The surface that this binder covered is a mostly helical patch on a PEP-utilizing enzyme from Bacillota, where prolines and aliphatic side chains lie alongside a few charged ones. The binder was a nanobody (VHH) of 113 residues. Its structures and every effect on binding described here were computed, not measured.

The target sequence, possibly a single domain of the enzyme: MPLTGQGRRNGRILTRPEDGDQLQPGEILVTSTTNIGWTPLFPKAAAIVTDVGAPLSHAAIVARELGIPVVVGCGDATAKLVTGDRIVVDGGQGTVRILEKIRESEDQTES

The starting nanobody: DVQLVESGGGLVQPGGSLRLSCAASESIAGFKLMAWYRQGPGEQRELVAVILRSGTPDYADSVKGRFTISRDNAKNMVYLLMSNLRPEDTAVYYCNRDWGGPWGQGTQVTVSS

The two are predicted to dock like this:
């Protein structure tokens, strides 16, 4: 994923591949680990980020074959990020940066 | 949108074999992956096998060693060769692409004595 094409790169945190309908094209998929059940979601994603994994993990191999930036083994990406955070993934550097945290602005007053 | 038509299902005895076919209405060479899913009675649709554009396959644990996915880009076909079939393989089988597009009608596979 080149930074020059990132526009609005929102993170999408999923815990199960069955929730894959929630992933919008061009979002960054963030999850703990992946297996075959996740593979059909990879083409929708602009990048893949996992908490667990090694350079030769299934996620890293599949993402590389598909030409999708991937960072595996982040440790706590799913704990630090929430869906809607704007993030940048650099697969070459192995980094994930938060550009902007989603802002909760629900100031509920009696109406 | 691409249209996908599944065929090749039928009634087969346990231990038998079937080859499912998936015909696409347009070239599949550009699709990043193709996949087979199945849905048994009263169950949610589940992933069975995927094949990447590179030709690399992968399988659900329940079918590893018994099923083989392949693709023929020249014919716009994807296949699922099913061997050593078991009653629990009974389902409607669907193919689909990486993302987007509607599901086809599927092809019924029934494994019963």
């Amino acid at each position: 994923m080149p930074l020059t094409g990132q526009g609005r790169r929102n993170g999408r945190i999923l815990t199960r591949p069955e929730d894959g309908d929630q992933l919008q094209p061009g979002e960054i998929l963030v999850t703990s680990t992946t297996n075959i059940g996740w593979t059909p979601l990879f083409p929708k994603a602009a990048a893949i980020v996992t908490d667990v994994g090694a350079p030769l993990s299934h996620a890293a191999i599949v993402a590389r074959e598909l030409g999708i930036p991937v960072v595996v083994g982040c440790g706590d990406a799913t704990a630090k990020l929430v869906t809607g955070d704007r993030i940048v993934v650099d697969g070459g550097q192995g980094t994930v940066r938060i550009l902007e945290k989603i802002r909760e602005s629900e100031d509920q007053t009696e109406s | 949108d691409v249209q996908l038509v599944e065929s090749g299902g039928g009634l087969v005895q346990p231990g038998g074999s079937l080859r499912l076919s998936c015909a696409a209405s347009e070239s599949i060479a550009g699709f990043k992956l193709m996949a087979w899913y199945r849905q048994g009675p009263g169950e949610q649709r589940e992933l069975v096998a995927v094949i990447l554009r590179s030709g690399t396959p992968d399988y659900a644990d329940s079918v590893k060693g018994r099923f083989t996915i392949s693709r023929d880009n020249a014919k716009n076909m994807v296949y699922l060769l099913m061997s050593n079939l078991r009653p629990e393989d009974t389902a409607v089988y669907y193919c689909n692409r990486d993302w987007g597009g509607p599901w086809g009608q599927g092809t019924q596979v029934t494994v019963s004595s």

Residues are numbered sequentially along each chain, without an antibody numbering scheme. At the start, the binder's K32 and L33 in CDR1 lay over the target's T39, P40 and P43. Framework residue L47 and the CDR2 residues V50 and D58 gathered around the target's I36, while L52, S54 and T56 of CDR2 met its E65. In CDR3, D98 touched the target's P43, and W99 reached its P25, P43 and K44. Each candidate carried one or more swaps in the binder and was compared with the parent sequence, the best design up to that point.

The first candidate, S54Y in CDR2, was predicted to bind about as tightly as the parent sequence and was not kept. Serine had hydrogen-bonded to the target's E65. Tyrosine bonded to that glutamate through the backbone and also rested against it, apparently an even trade.

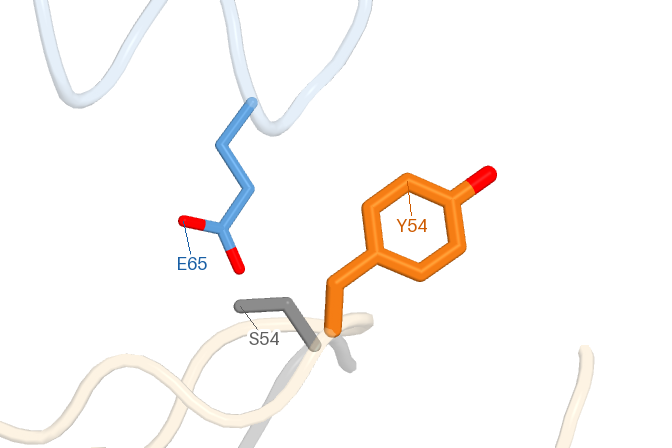
S54Y beside the target's E65, with the old side chain in gray, the new one in orange and target residues in blue. In every panel, a dashed line is a polar contact in that particular model; a bond that most other predictions lack is treated as absent in the text.

K32Y, in CDR1, was expected to hurt. Lysine had leaned on the target's P43, and with tyrosine the complex could not be modelled with confidence. Aromatic rings often sit well on proline, but this one may have been too bulky for the site.

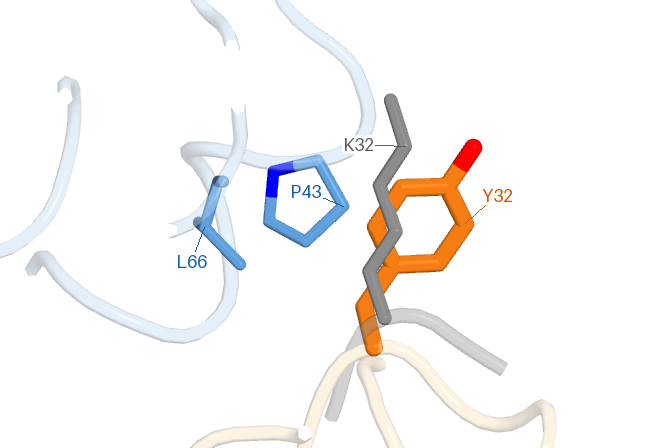
K32Y with the target's P43 and L66.

Weaker binding was also predicted for D58W, at the far end of CDR2. The aspartate had touched the target's I36 and hydrogen-bonded to its H58. Tryptophan gave no reliable binding geometry, perhaps because it sacrificed that bond while demanding much more room.

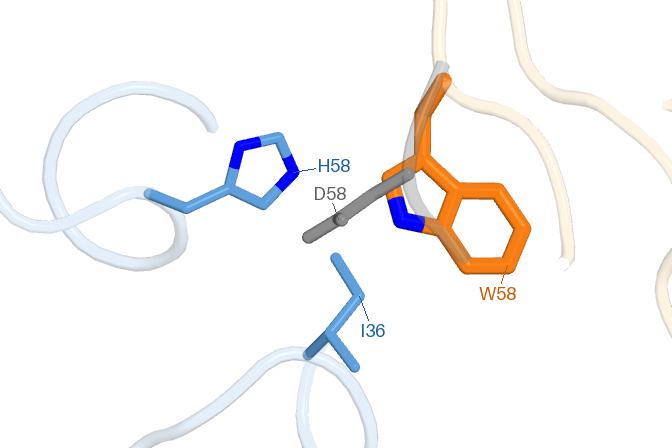
D58W with the target's I36 and H58.

The CDR1 swap L33K was predicted to weaken binding. Leucine had covered the target's T39, P40 and P43, a largely nonpolar patch with little to offer a charge. The lysine variant had no dependable placement, which would fit a cost for burying its amino group there.

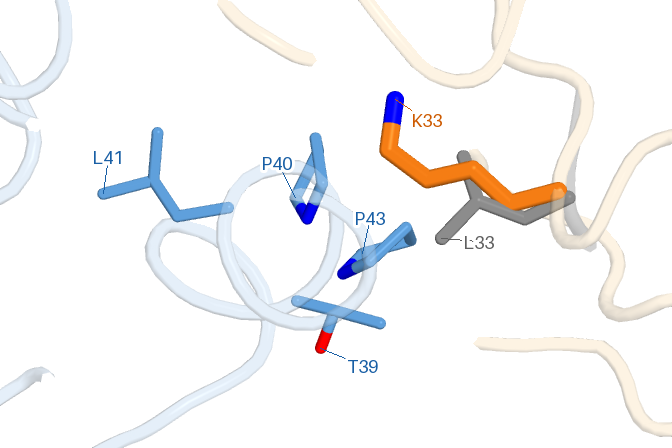
L33K, laid onto the earlier design's pose, with the target's T39, P40, L41 and P43.

V50Q in CDR2 was likewise expected to hurt. Valine had fitted against the target's I36 and T39, whereas glutamine left the docking uncertain. A longer, polar side chain was probably a poor substitute in this greasy spot.

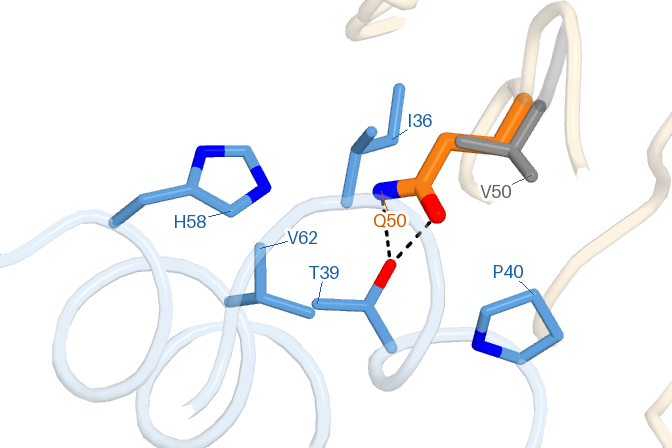
V50Q with the target's I36, T39, P40, H58 and V62.

A candidate combining S54Y and D58L was predicted to bind more tightly, and it became the parent sequence. Y54 engaged the target's E65 as it had when tried alone. L58 gave up the hydrogen bond to the target's H58 but stayed against I36, a natural partner for leucine. The binder's R53 also gained a hydrogen bond to the backbone of E65, and G55 bonded to that residue through its own backbone. Since S54Y alone had been neutral, D58L seemed to make the difference, though it may have needed the tyrosine to do so.

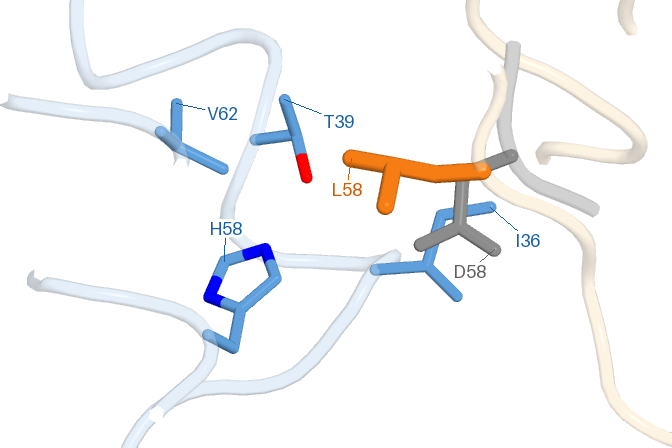
D58L with the target's I36, T39, H58 and V62.

Enlarging the new tyrosine with Y54W gave a candidate predicted to bind more weakly. Tryptophan only grazed the target's E65, and the hydrogen bonds from positions 53, 54 and 55 disappeared. The larger ring may have disturbed the way the loop wrapped the glutamate.

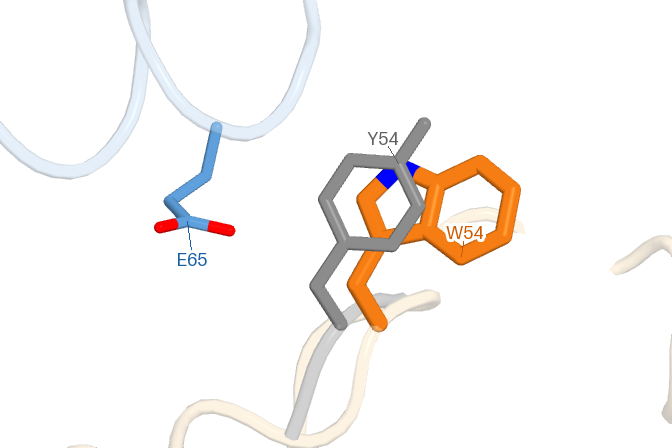
Y54W with the target's E65.

L33Q was expected to hurt a great deal. Leucine's cover of the target's T39, P40 and P43 gave way to a complex with no trustworthy arrangement. Glutamine is uncharged, so polarity alone seemed enough to spoil this contact.

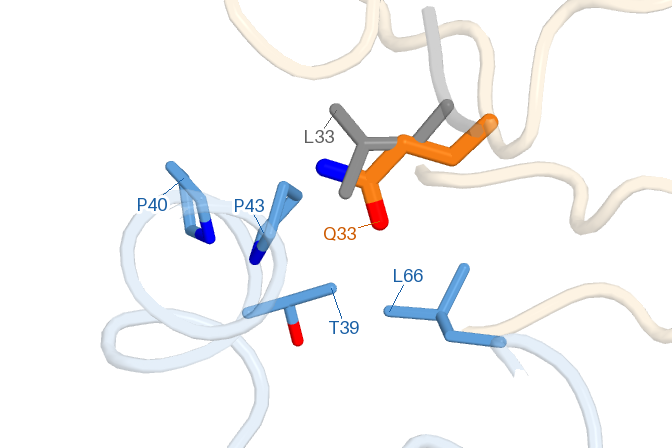
L33Q with the target's T39, P40, P43 and L66.

At the same position, L33Y was expected to help, and it was carried forward. Tyrosine lay on the same target residues as leucine, T39, P40 and P43, while the binder's D98 lost touch with P43. The gain plausibly came from a better fit, because a flat aromatic face stacks well against proline rings.

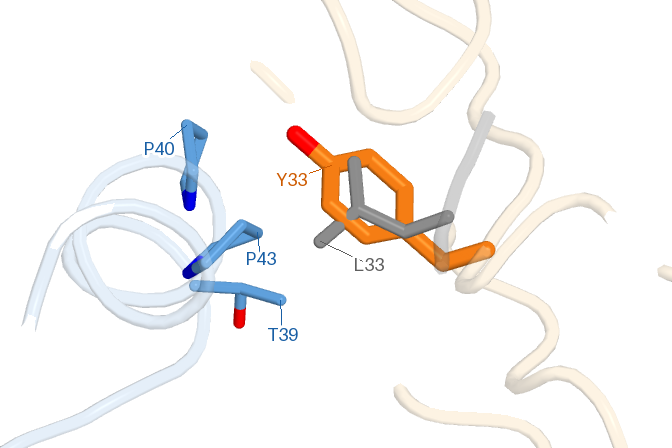
L33Y with the target's T39, P40 and P43.

L52F in CDR2 left predicted binding essentially unchanged, so leucine stayed. Phenylalanine kept the contacts with the target's V62 and E65 and added L66, while the binder's T56 settled against E65 and its L58 reached I61. However, Y33 came away from the target's P40 and P43, and V50 from T39. Gains on one side of the interface appeared to be paid for on the other.

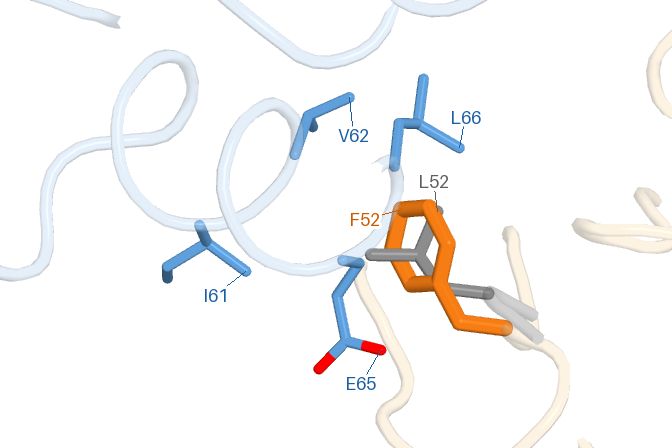
L52F with the target's I61, V62, E65 and L66.

Much weaker binding was predicted for T56N, also in CDR2. Threonine had hydrogen-bonded to the target's E65, and the asparagine variant could not be placed with any certainty. An amide can donate hydrogen bonds too, but its different reach and shape may not have suited this loop.

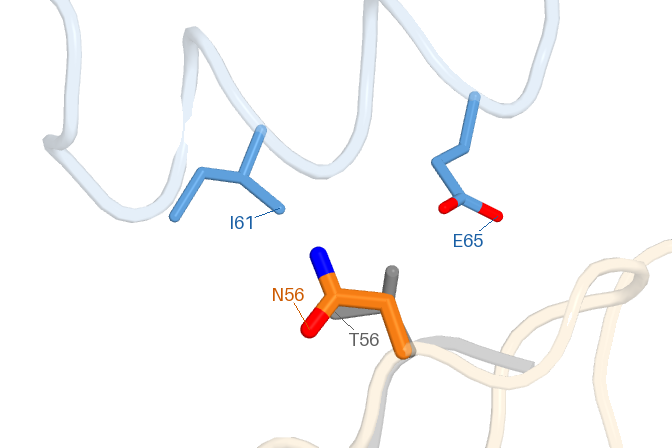
T56N with the target's I61 and E65.

The L52P candidate was predicted to bind far more weakly as well. Leucine had rested on the target's V62 and E65, and proline yielded no convincing complex. Being shorter and restricting the backbone, it could have both removed packing and distorted CDR2.

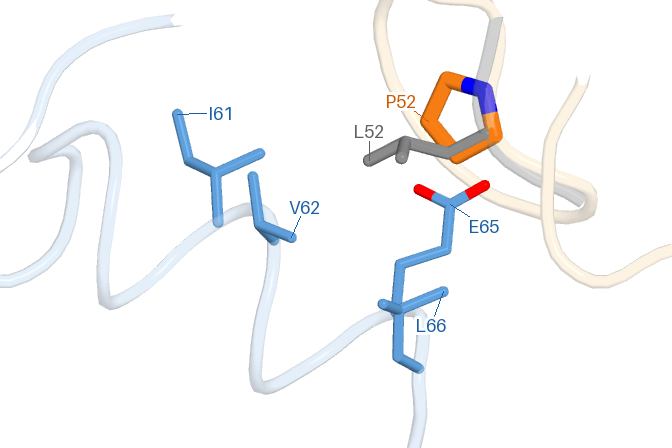
L52P, laid onto the earlier design's pose, with the target's I61, V62, E65 and L66.

Y33R was expected to hurt badly. With arginine replacing the ring that covered the target's T39, P40 and P43, the binder's position became uncertain. As with lysine and glutamine, the likely problem was a strongly polar group on a mostly nonpolar surface.

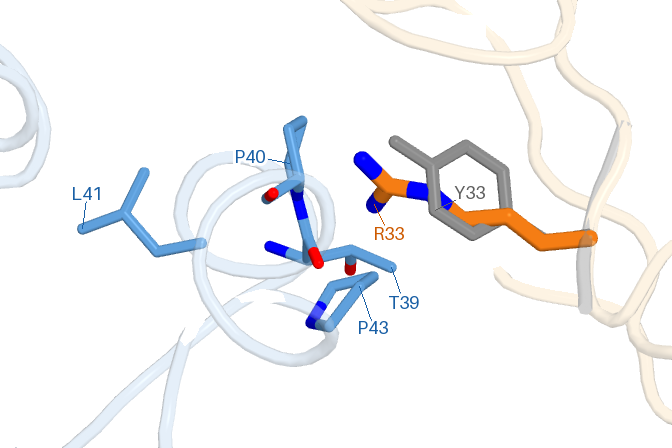
Y33R, laid onto the earlier design's pose, with the target's T39, P40, L41 and P43.

The conservative swap T56S was predicted to loosen binding. Serine preserved the hydrogen bond to the target's E65 and added one through the backbone, but neighbouring G55 lost its own. Those contacts did not clearly explain the outcome, although threonine's methyl group may have helped hold the loop in shape.

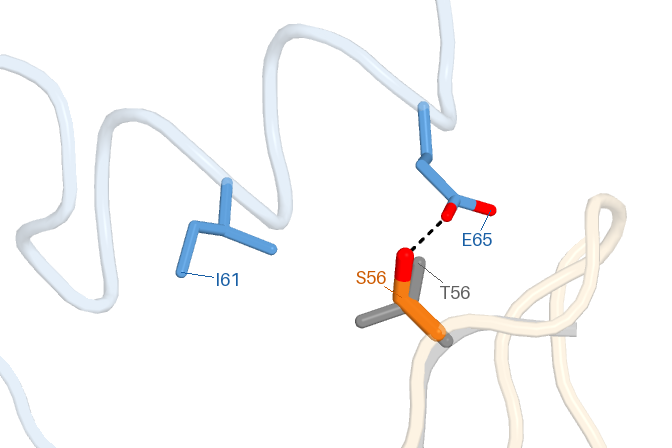
T56S with the target's I61 and E65.

For Y54R, the prediction was much weaker binding. Arginine still touched the target's E65, but the backbone hydrogen bonds from positions 54 and 55 were gone, and no salt bridge appeared. Placing a positive charge near a glutamate evidently did not make up for the lost loop geometry.

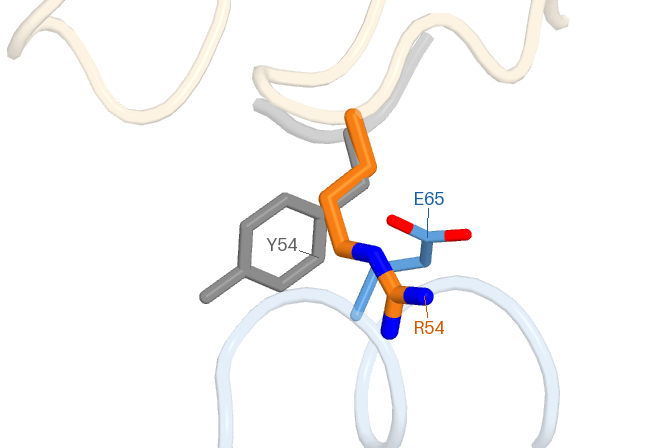
Y54R with the target's E65.

Together, Y33W in CDR1 and R53F in CDR2 were expected to hurt severely. Y33 had covered the target's T39, P40 and P43, while R53 had touched its L66 and hydrogen-bonded to the backbone of E65 and L66. No credible arrangement emerged for this candidate. Tryptophan may have been too large, and phenylalanine's side chain cannot form arginine's bonds, but neither swap was tried alone.

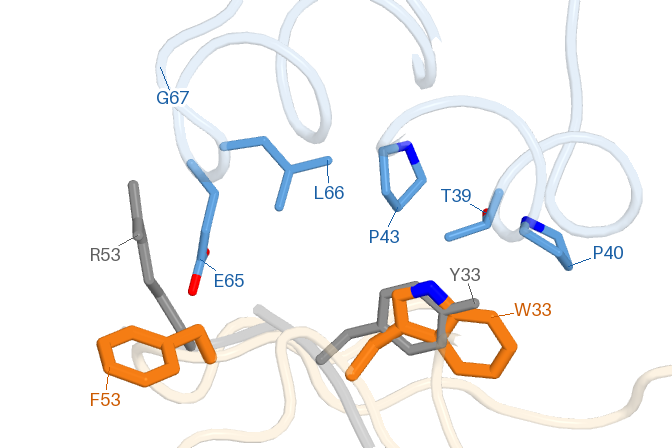
Y33W and R53F with the target's T39, P40, P43, E65, L66 and G67.

Restoring the original serine with Y54S was predicted to weaken binding greatly. Tyrosine's packing and backbone bond at the target's E65 were replaced by an ill-defined complex. Serine and tyrosine had been interchangeable in the starting design, so the value of the ring apparently depended on the L58 and Y33 background.

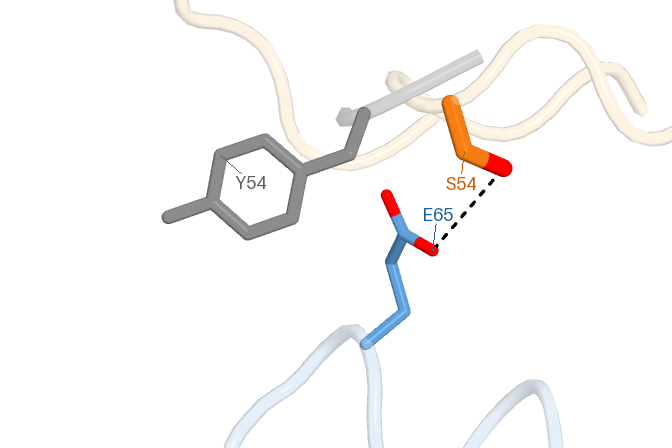
Y54S with the target's E65.

The Y33A candidate was predicted to bind more weakly. Alanine kept no consistent hold on the target, and the binder's W99 took up contact with T39 and P40 instead. Meanwhile V50 left the target's T39, and Y54 lost its grip on E65. Being nonpolar seemed insufficient at position 33 without the size to cover the patch.

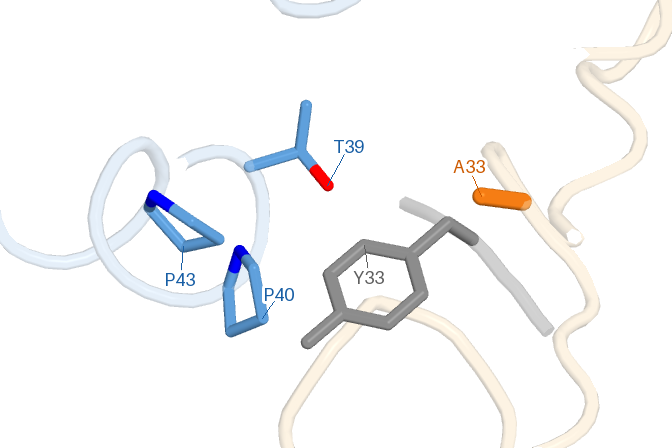
Y33A with the target's T39, P40 and P43.

With K32P, the nanobody was predicted to bind more tightly, and the swap was kept. Proline touched the target's P43 and L66, as lysine had in the parent sequence. Although Y33 lost contact with the target's T39, W99 gained packing against its G20 and L41 and a hydrogen bond to its D21. A compact, uncharged residue may have suited these nonpolar neighbours and stiffened CDR1 in a way that let CDR3 settle.

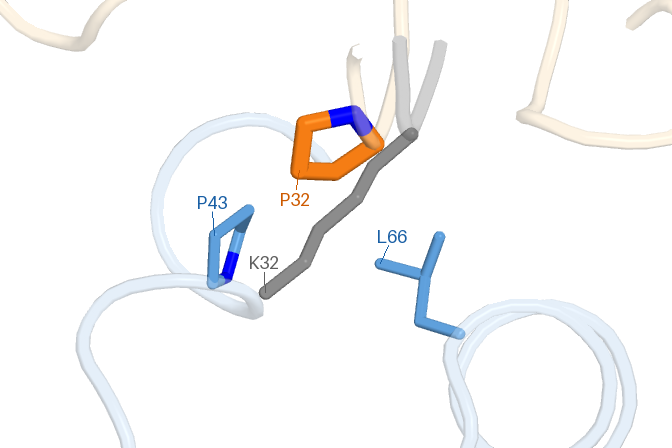
K32P with the target's P43 and L66.

The best design overall carried K32P, L33Y, S54Y and D58L. It was predicted to bind far more tightly than the starting nanobody, with moderate confidence in the modelled interface.

Its sequence: DVQLVESGGGLVQPGGSLRLSCAASESIAGFPYMAWYRQGPGEQRELVAVILRYGTPLYADSVKGRFTISRDNAKNMVYLLMSNLRPEDTAVYYCNRDWGGPWGQGTQVTVSS

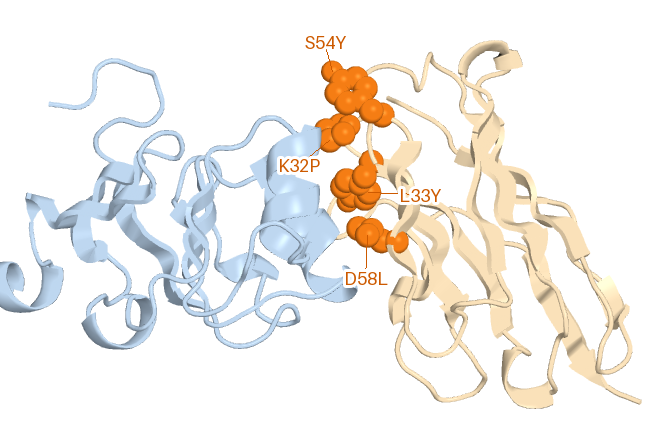
The whole final complex, with the target in pale blue, the binder in pale orange and the side chains that differ from the start as orange spheres.

For this target, the predictions favored close nonpolar cover of P40, P43 and L66, supplied by proline at binder position 32 and tyrosine at 33. Around the target's I36, they favored aliphatic side chains, with V50 and L58 working beside L47. The binder's W99, never swapped, extended the interface to the target's P17, G20, D21 and L41. The target's E65 was best served by a precisely shaped CDR2, with leucine or phenylalanine at 52, tyrosine at 54, the backbone of G55 and threonine at 56. The choices to avoid, on these predictions, were charged, amide or very small side chains at 33, glutamine at 50, proline at 52, tyrosine at 32, tryptophan at 54 or 58, and swaps that disturbed the loop's hydrogen bonds to E65.